User: A phenylalanine on one of the target's strands lies against both the first helix and the tail of a minibinder. The target is an aminoglycoside phosphotransferase domain-containing protein from Methanobacterium.

Target sequence: MRSINKLRNNNPDNSMNKFFSRRNHVFLLKSGRFHSEPVVIKFYSEPEPLEKIKTESRILNMLQRYQINVPSLILTNLNFIIIEYIPGTPVSELGLNINKGSWIVALAEWMHKIHNIPSKNKKYVFLKGDCNLRNFIYFKNRIYGLDFEEEIYGDPRLDLGEICFFILDVHSKDPGRWEMIKKFITAYENCSGNKISHLEKFINQSFKNAKKRRKLKKDSLEH

Starting binder: ELELLGKDGKIGKKYLQKAISLLEEDLKDPNLTPKERKRRKRLALAIKEALDKGEIEEVPKDYRY

The predicted pose of the binder on its target:
């Protein structure tokens, strides 16, 4: 304990903290010497890697207390975390009809559990926030959520609309994508006991956000 | 499949070497419990072994850990 503040605040090696790249770097360690199962080593991008570590660690611990499927947090350090490796398949790589779409029902159930975490305001719930389908792993008929760098509260339709948008985007040439959106929303409504209204505007907002992100990425690569 | 194995990642090597150094600094803390100390020693050795074998595996960017 006594040396940690000295290392963070007064250590002449602060230049080593600037060694991190502009993106996260994630490594798989498959070794029986450390853990019976593989683990993931995640280094965080600049700026403020320590704040990102604190935030994701807090979120992972909270989600585990509520028995929500996420990687277990194994170890934290000033510059990286060690988390459980989830060996399943990213949802972004699944076909719509895998196991008759059971992953879609599992995703709706996972999302409802997130939104059902107690919050101070009934209208505003804890959000996944980044609902790109790459952030979900399907493993043994369960969904695991990944990548929690921000604690965000808001209208649950923000998450639901983004999920629907990504289903449409990833499966843009599959005529079944509309039935899968209906299945997703029906499953969520069954969990919550409430009908979801006005979802189209949230889907449209997710489309606009994705277009903006793609333009910004294109502009940064042109130089 | 093990297509996730990084075979020519110089940047990955530097990150893993830094992880070893940070774990060894942690071991200087007299307040670590025996369990915490054992886990850090084992992790540092596992990373060293992966580096010695040239088995540096970066998870693909499509996995958003």

How do the two fit together?

Reply: That residue is the target's Phe27. The binder lays two helices across the target's strands and nearby loops, and its tail pairs with the strand carrying Phe27. All structures and binding effects here come from computation, not measurement.

User: The binder's Leu22, in the first helix, rests against the target's Asn79 and Phe80. What does Leu22Ile do?

Reply: Predicted binding is essentially unchanged, so the starting design remains the running best. Isoleucine touches the same target residues, suggesting that either branched hydrophobic shape suits this spot.

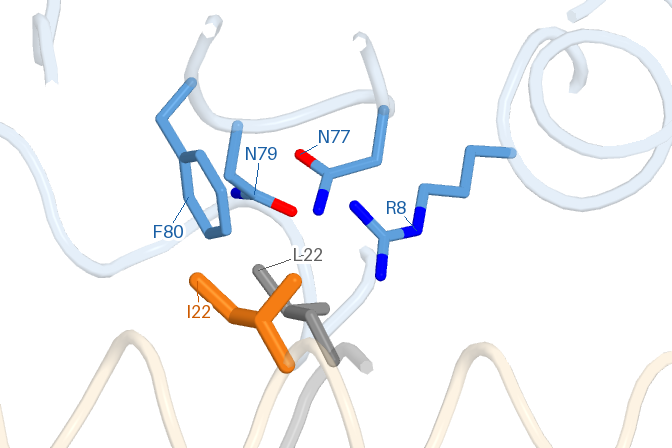
Leu22Ile near the target's Asn77, Asn79 and Phe80, with the old side chain gray, the new one orange and target residues blue. These views use one predicted model apiece and draw its polar contacts as dashes; the discussion ignores those that don't recur across predictions.

User: In the binder's tail, Glu57 makes a backbone hydrogen bond with the target's Leu28. What about Glu57Leu?

Reply: This edit is predicted to strengthen binding, and the candidate becomes the running best. Leucine keeps the backbone bond and also lies against Leu28, probably adding hydrophobic contact that glutamate cannot offer. Elsewhere, the binder's Tyr15 gains hydrogen bonds to the target's Ser21 and His25.

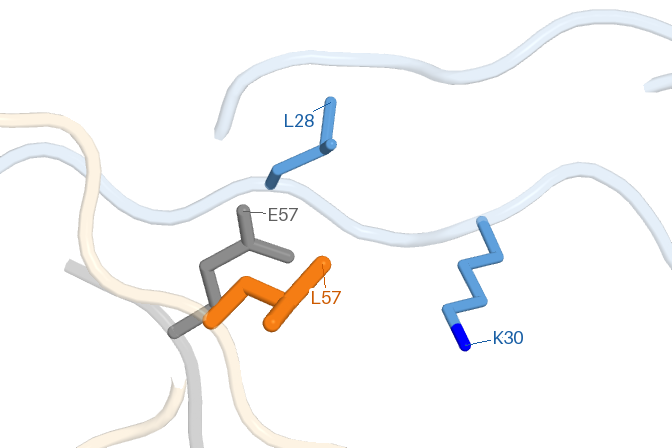
Glu57Leu with the target's Leu28 and Lys30.

User: Leu43, in the binder's second helix, contacts the target's Phe34, Leu75 and Ile82. How does Leu43Phe fare?

Reply: Binding is predicted to strengthen, so Phe43 joins Leu57 in the running best. The ring keeps the target's Ile82 and trades Phe34 and Leu75 for His35, Val39 and Ile74. A larger, flat side chain may fill this mostly hydrophobic patch better. The binder's Arg40 and Glu49 also gain hydrogen bonds to the target's backbone.

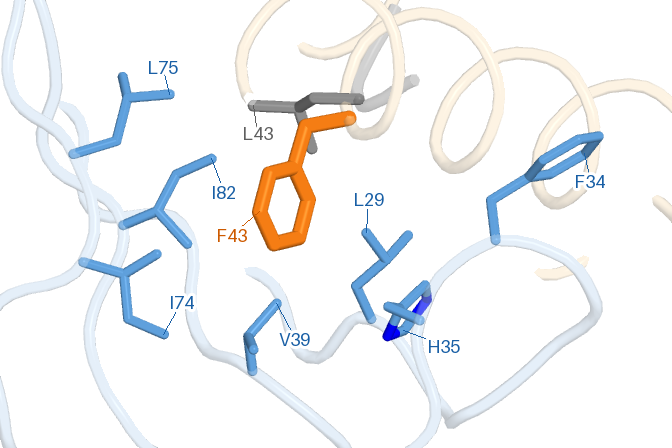
Leu43Phe among the target's Phe34, His35, Val39, Ile74, Leu75 and Ile82.

User: Take Phe43Tyr/Arg64Lys. The binder's Phe43 occupies that patch, while Arg64, in its tail, only grazes the target's Arg134 and Leu146.

Reply: The pair makes little difference to predicted binding and is not kept. Tyrosine has the same partners as phenylalanine, so its hydroxyl seems tolerated. Lys64 touches the target's Arg134 and Asn135, but still places a positive charge near that arginine.

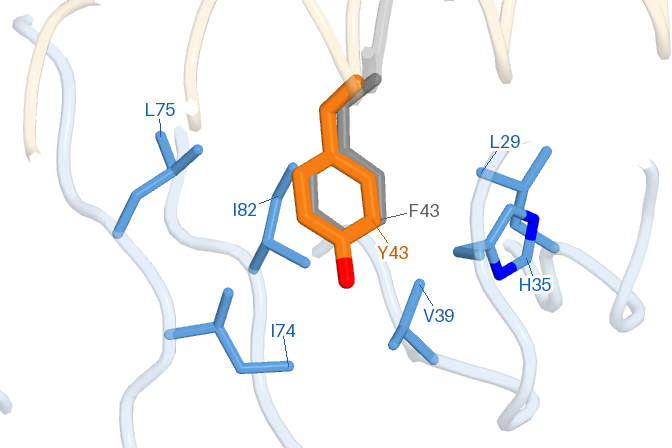
Phe43Tyr with the target's His35, Val39, Ile74 and Ile82.

User: The binder's Tyr63 touches the target's Pro90. Its Tyr65 nestles among the target's Val26, Val40, Ile83, Tyr85 and Leu146, hydrogen bonding with Lys42 and Ile86. What happens with Tyr63Val/Tyr65Arg?

Reply: Predicted binding holds about level, and the running best stands. Neither new residue keeps a steady contact with the target, and the binder shifts position. The contacts don't explain why losing so much costs so little.

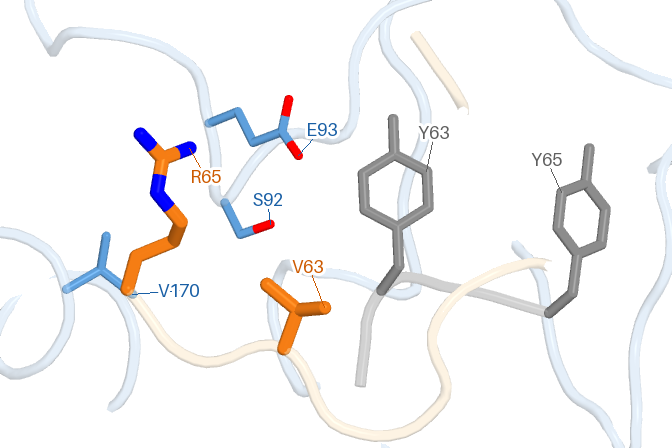
Tyr63Val/Tyr65Arg, with the old binder laid onto the new pose, near the target's Ser92, Glu93 and Val170.

User: Lys61, in the binder's tail, just brushes the target's Arg23. Does Lys61Asp matter?

Reply: It has no clear effect on predicted binding and is left behind. The pose moves, and aspartate only skims the target's Arg23 and Arg134. Its negative charge suits arginines, but the contact may be too marginal to count.

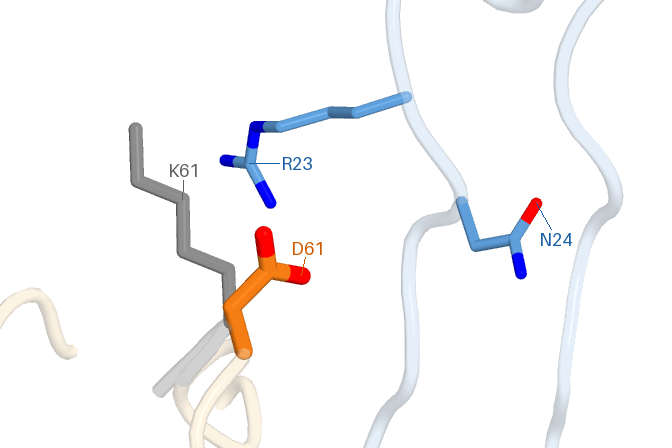
Lys61Asp near the target's Arg23 and Asn24.

User: And Tyr63Pro, replacing the binder tyrosine that leans on the target's Pro90?

Reply: Binding is predicted to stay much the same, so Tyr63 remains. Proline makes only faint contact with the target's Pro90 and Arg134. Together with the valine result, this suggests the ring contributes little.

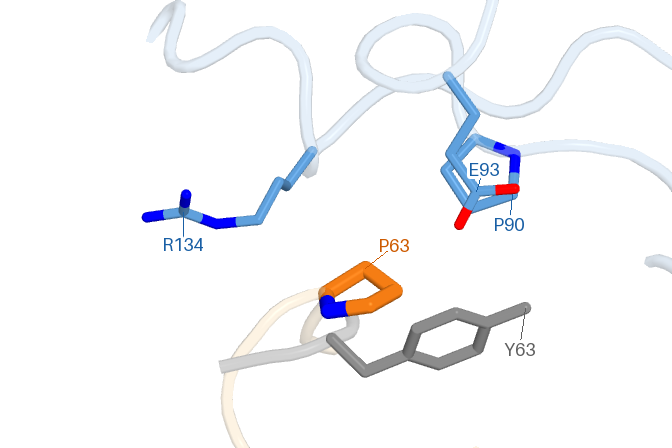
Tyr63Pro with the target's Pro90, Glu93 and Arg134.

User: What about Leu22Ile/Arg64Asn? The binder's Leu22 sits against the target's Asn79 and Phe80, and its Arg64 lightly touches the target's Arg134 and Leu146.

Reply: Together they are predicted to strengthen binding, and both enter the running best. Ile22 keeps leucine's partners. Asn64 rests against the target's Arg134 and hydrogen bonds to its Asn135 and Asp147.

A short, neutral amide plausibly fits this polar cluster while avoiding repulsion from the arginine. Leu22Ile alone changes little in the starting design, which hints at Asn64, but the background differs and this candidate cannot separate the two edits.

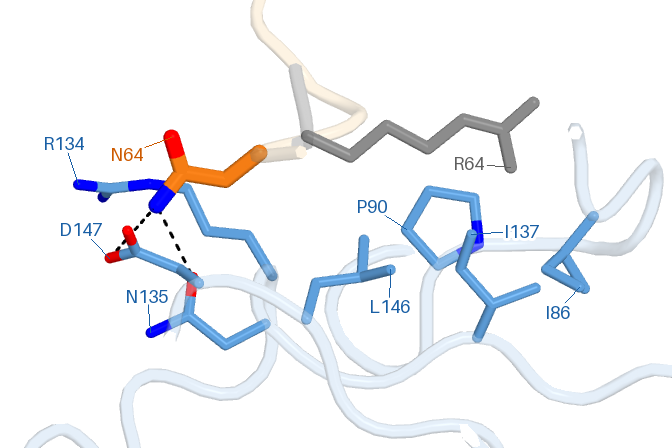
Arg64Asn with the target's Arg134, Asn135, Leu146 and Asp147.

User: Tyr15, in the binder's first helix, lies among the target's Phe19, His25, Phe27 and Phe43. What does Tyr15Lys do?

Reply: It is predicted to weaken binding, so the running best keeps tyrosine. Lysine still reaches the target's His25 and Phe43 but loses Phe19 and Phe27. A thin, charged chain is probably a poor substitute for a broad ring in this aromatic cluster.

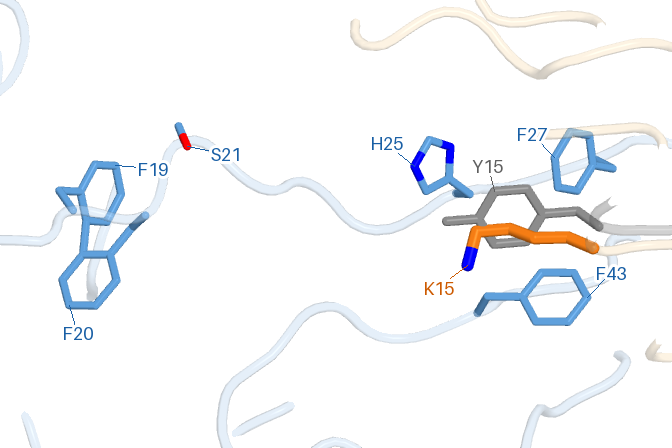
Tyr15Lys among the target's Phe19, His25, Phe27 and Phe43.

User: Further along that helix, the binder's Asp26 touches and hydrogen bonds to the target's Asn77. How about Asp26Glu?

Reply: The predictions show no real change in binding, and Asp26 stays. Glutamate makes the same contact and hydrogen bond, so an acid of either length appears to serve.

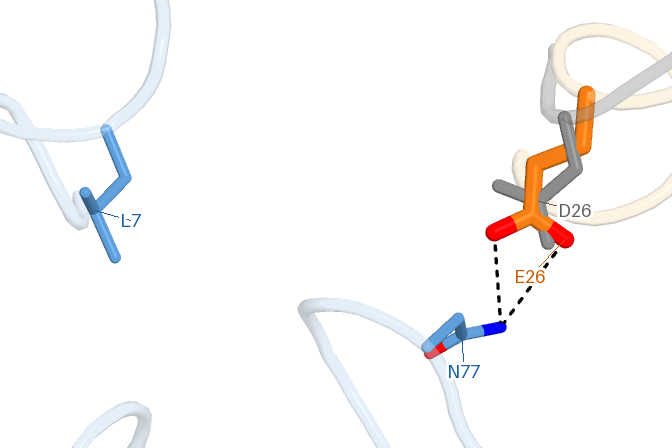
Asp26Glu with the target's Leu7 and Asn77.

User: Glu55, in the loop after the binder's second helix, has only a glancing contact with the target's Lys30. What follows from Glu55Leu?

Reply: Predicted binding weakens, and the edit is dropped. Leucine gains a backbone hydrogen bond with Lys30, but the binder's Lys14, Ala46 and Ile47 lose their respective contacts with the target's Phe19, His35 and Leu29. Removing an acid near a lysine may cost some attraction, or the helices may settle less well.

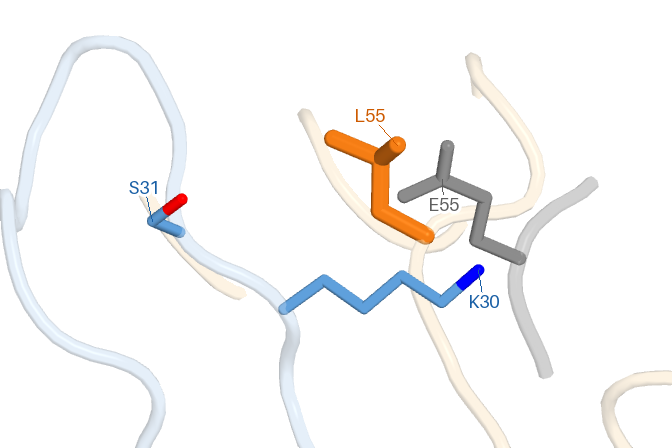
Glu55Leu beside the target's Lys30 and Ser31.

User: Consider Glu55Leu/Asn64Arg. The binder's Glu55 is near the target's Lys30, and its Asn64 touches the target's Arg134 while bonding to Asn135 and Asp147.

Reply: This candidate is also predicted to weaken binding, leaving the running best in place. Leu55 again pairs with the backbone of the target's Lys30. Arg64 loses asparagine's hydrogen bonds and brings a like charge against the target's Arg134. That looks unfavorable, but Glu55Leu is a predicted setback alone, so arginine's share is uncertain.

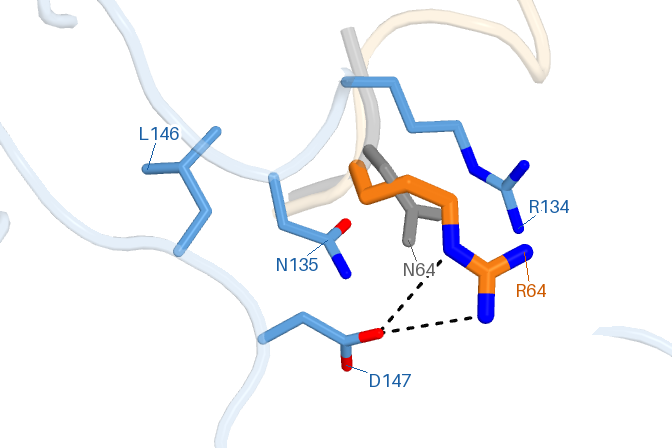
Asn64Arg with the target's Arg134, Asn135, Leu146 and Asp147.

User: Neither Glu1 nor Leu5, at the binder's N-terminus, has a lasting target contact. What about Glu1Ser/Leu5Phe?

Reply: Binding is expected to be about the same, and neither edit is kept. The new residues make no lasting contact either, so the added ring apparently finds nothing to rest against.

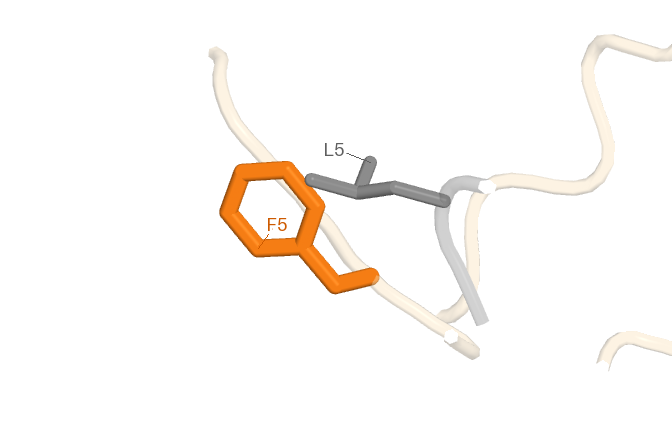
Leu5Phe, with no target residue close enough to be drawn.

User: How does Tyr15Lys/Glu55Leu fare, replacing the binder's tyrosine in the target's aromatic cluster and its glutamate near the target's Lys30?

Reply: The combination is predicted to weaken binding, as each edit does separately, and is set aside. Lys15 again misses the target's Phe19 and Phe27, while Leu55 bonds to the backbone of its Lys30. The binder's Leu16 and Ala19 now reach the target's Phe43, apparently without making up for the losses.

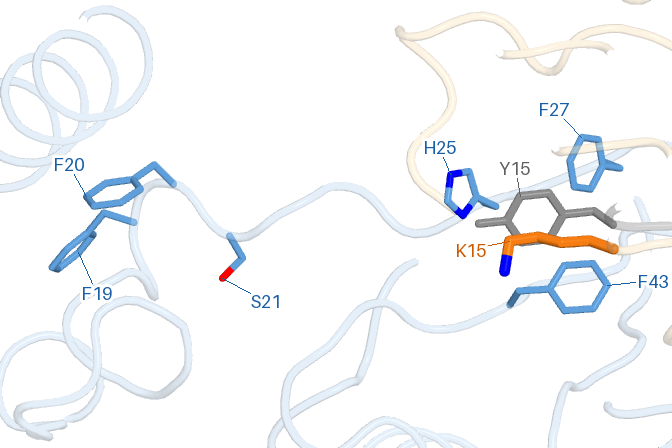
Tyr15Lys with the target's Phe19, His25, Phe27 and Phe43.

User: Asp62, in the binder's tail, sits close to another negative charge, the target's Glu93. What does Asp62Ser do?

Reply: Predicted binding hardly moves, so the running best keeps Asp62. Serine replaces the like-charge pairing with a hydrogen bond to Glu93. That sounds helpful, but water may screen these charges enough that little is gained.

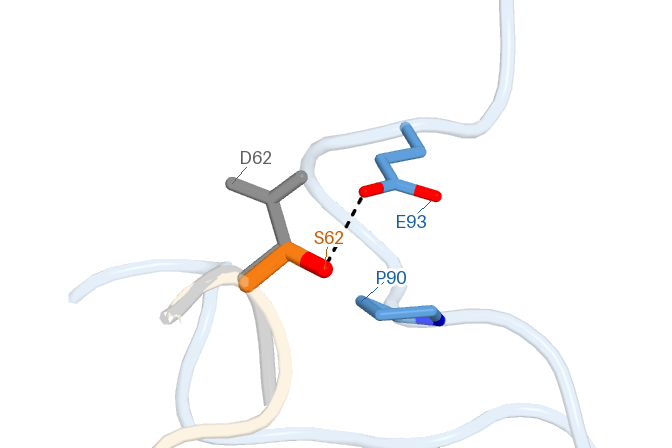
Asp62Ser with the target's Pro90 and Glu93.

User: In the current running best, the binder's Lys61 grazes the target's Arg134. What does Lys61Asp do in this setting?

Reply: It leaves predicted binding roughly where it is and is not carried forward. Aspartate now forms a salt bridge with the target's Arg23, and its backbone hydrogen bonds to the target's Arg134. Meanwhile, the binder's Lys14 and Tyr65 lose touch with the target's Phe19 and Pro71, respectively, which may offset those gains.

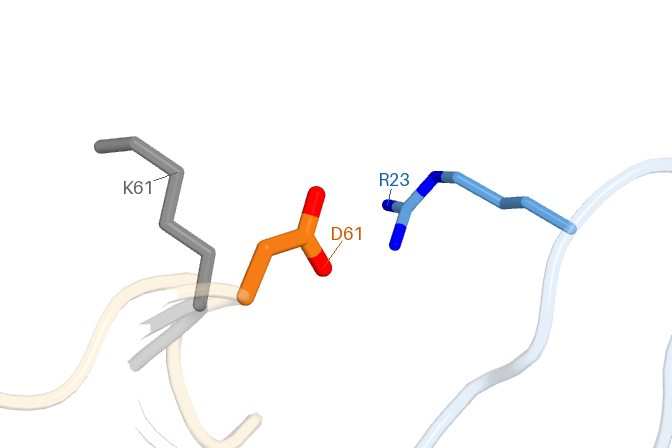
Lys61Asp with the target's Arg23.

User: Which design is best overall?

Reply: The one carrying Leu22Ile/Leu43Phe/Glu57Leu/Arg64Asn. It is predicted to bind far more strongly than the start, with a confidently modelled interface.

Final binder: ELELLGKDGKIGKKYLQKAISILEEDLKDPNLTPKERKRRKRFALAIKEALDKGEILEVPKDYNY

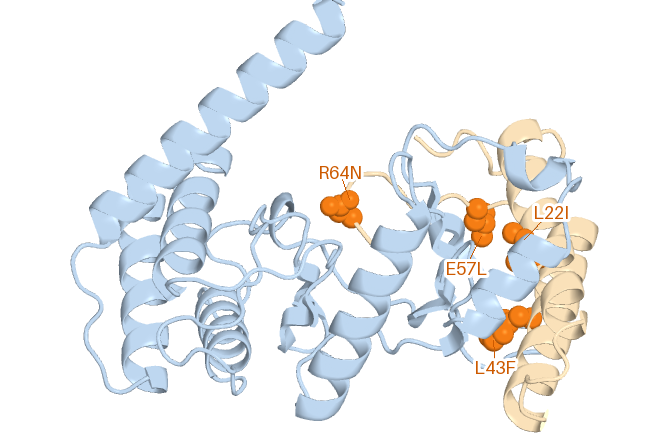
The whole final complex, with the target pale blue, the binder pale orange and side chains that differ from the start as orange spheres.

User: What does this target want from a binder?

Reply: The predictions favor aromatic rings at two binder positions. Tyr15 covers the target's Phe19, His25, Phe27 and Phe43, and phenylalanine at 43, with tyrosine apparently tolerated, meets its His35, Val39, Ile74 and Ile82. Leucine or isoleucine suits binder position 22 against the target's Phe80, and either acid suits position 26 beside its Asn77.

In the tail, the binder's Leu57 and Val59 pair by backbone with the target's Leu28 and Val26, and a hydrophobic side chain at 57 is favored. Asparagine at binder position 64, favored alongside Ile22, offers neutral hydrogen bonding to the target's Asn135 and Asp147. The binder's Tyr65 is extensively surrounded, yet is not shown to be essential, and the edits tried at 1, 5 and 61 to 63 make little predicted difference.

The predictions argue against lysine at binder position 15, leucine in place of Glu55 and, less certainly, a positive charge at 64 beside the target's Arg134.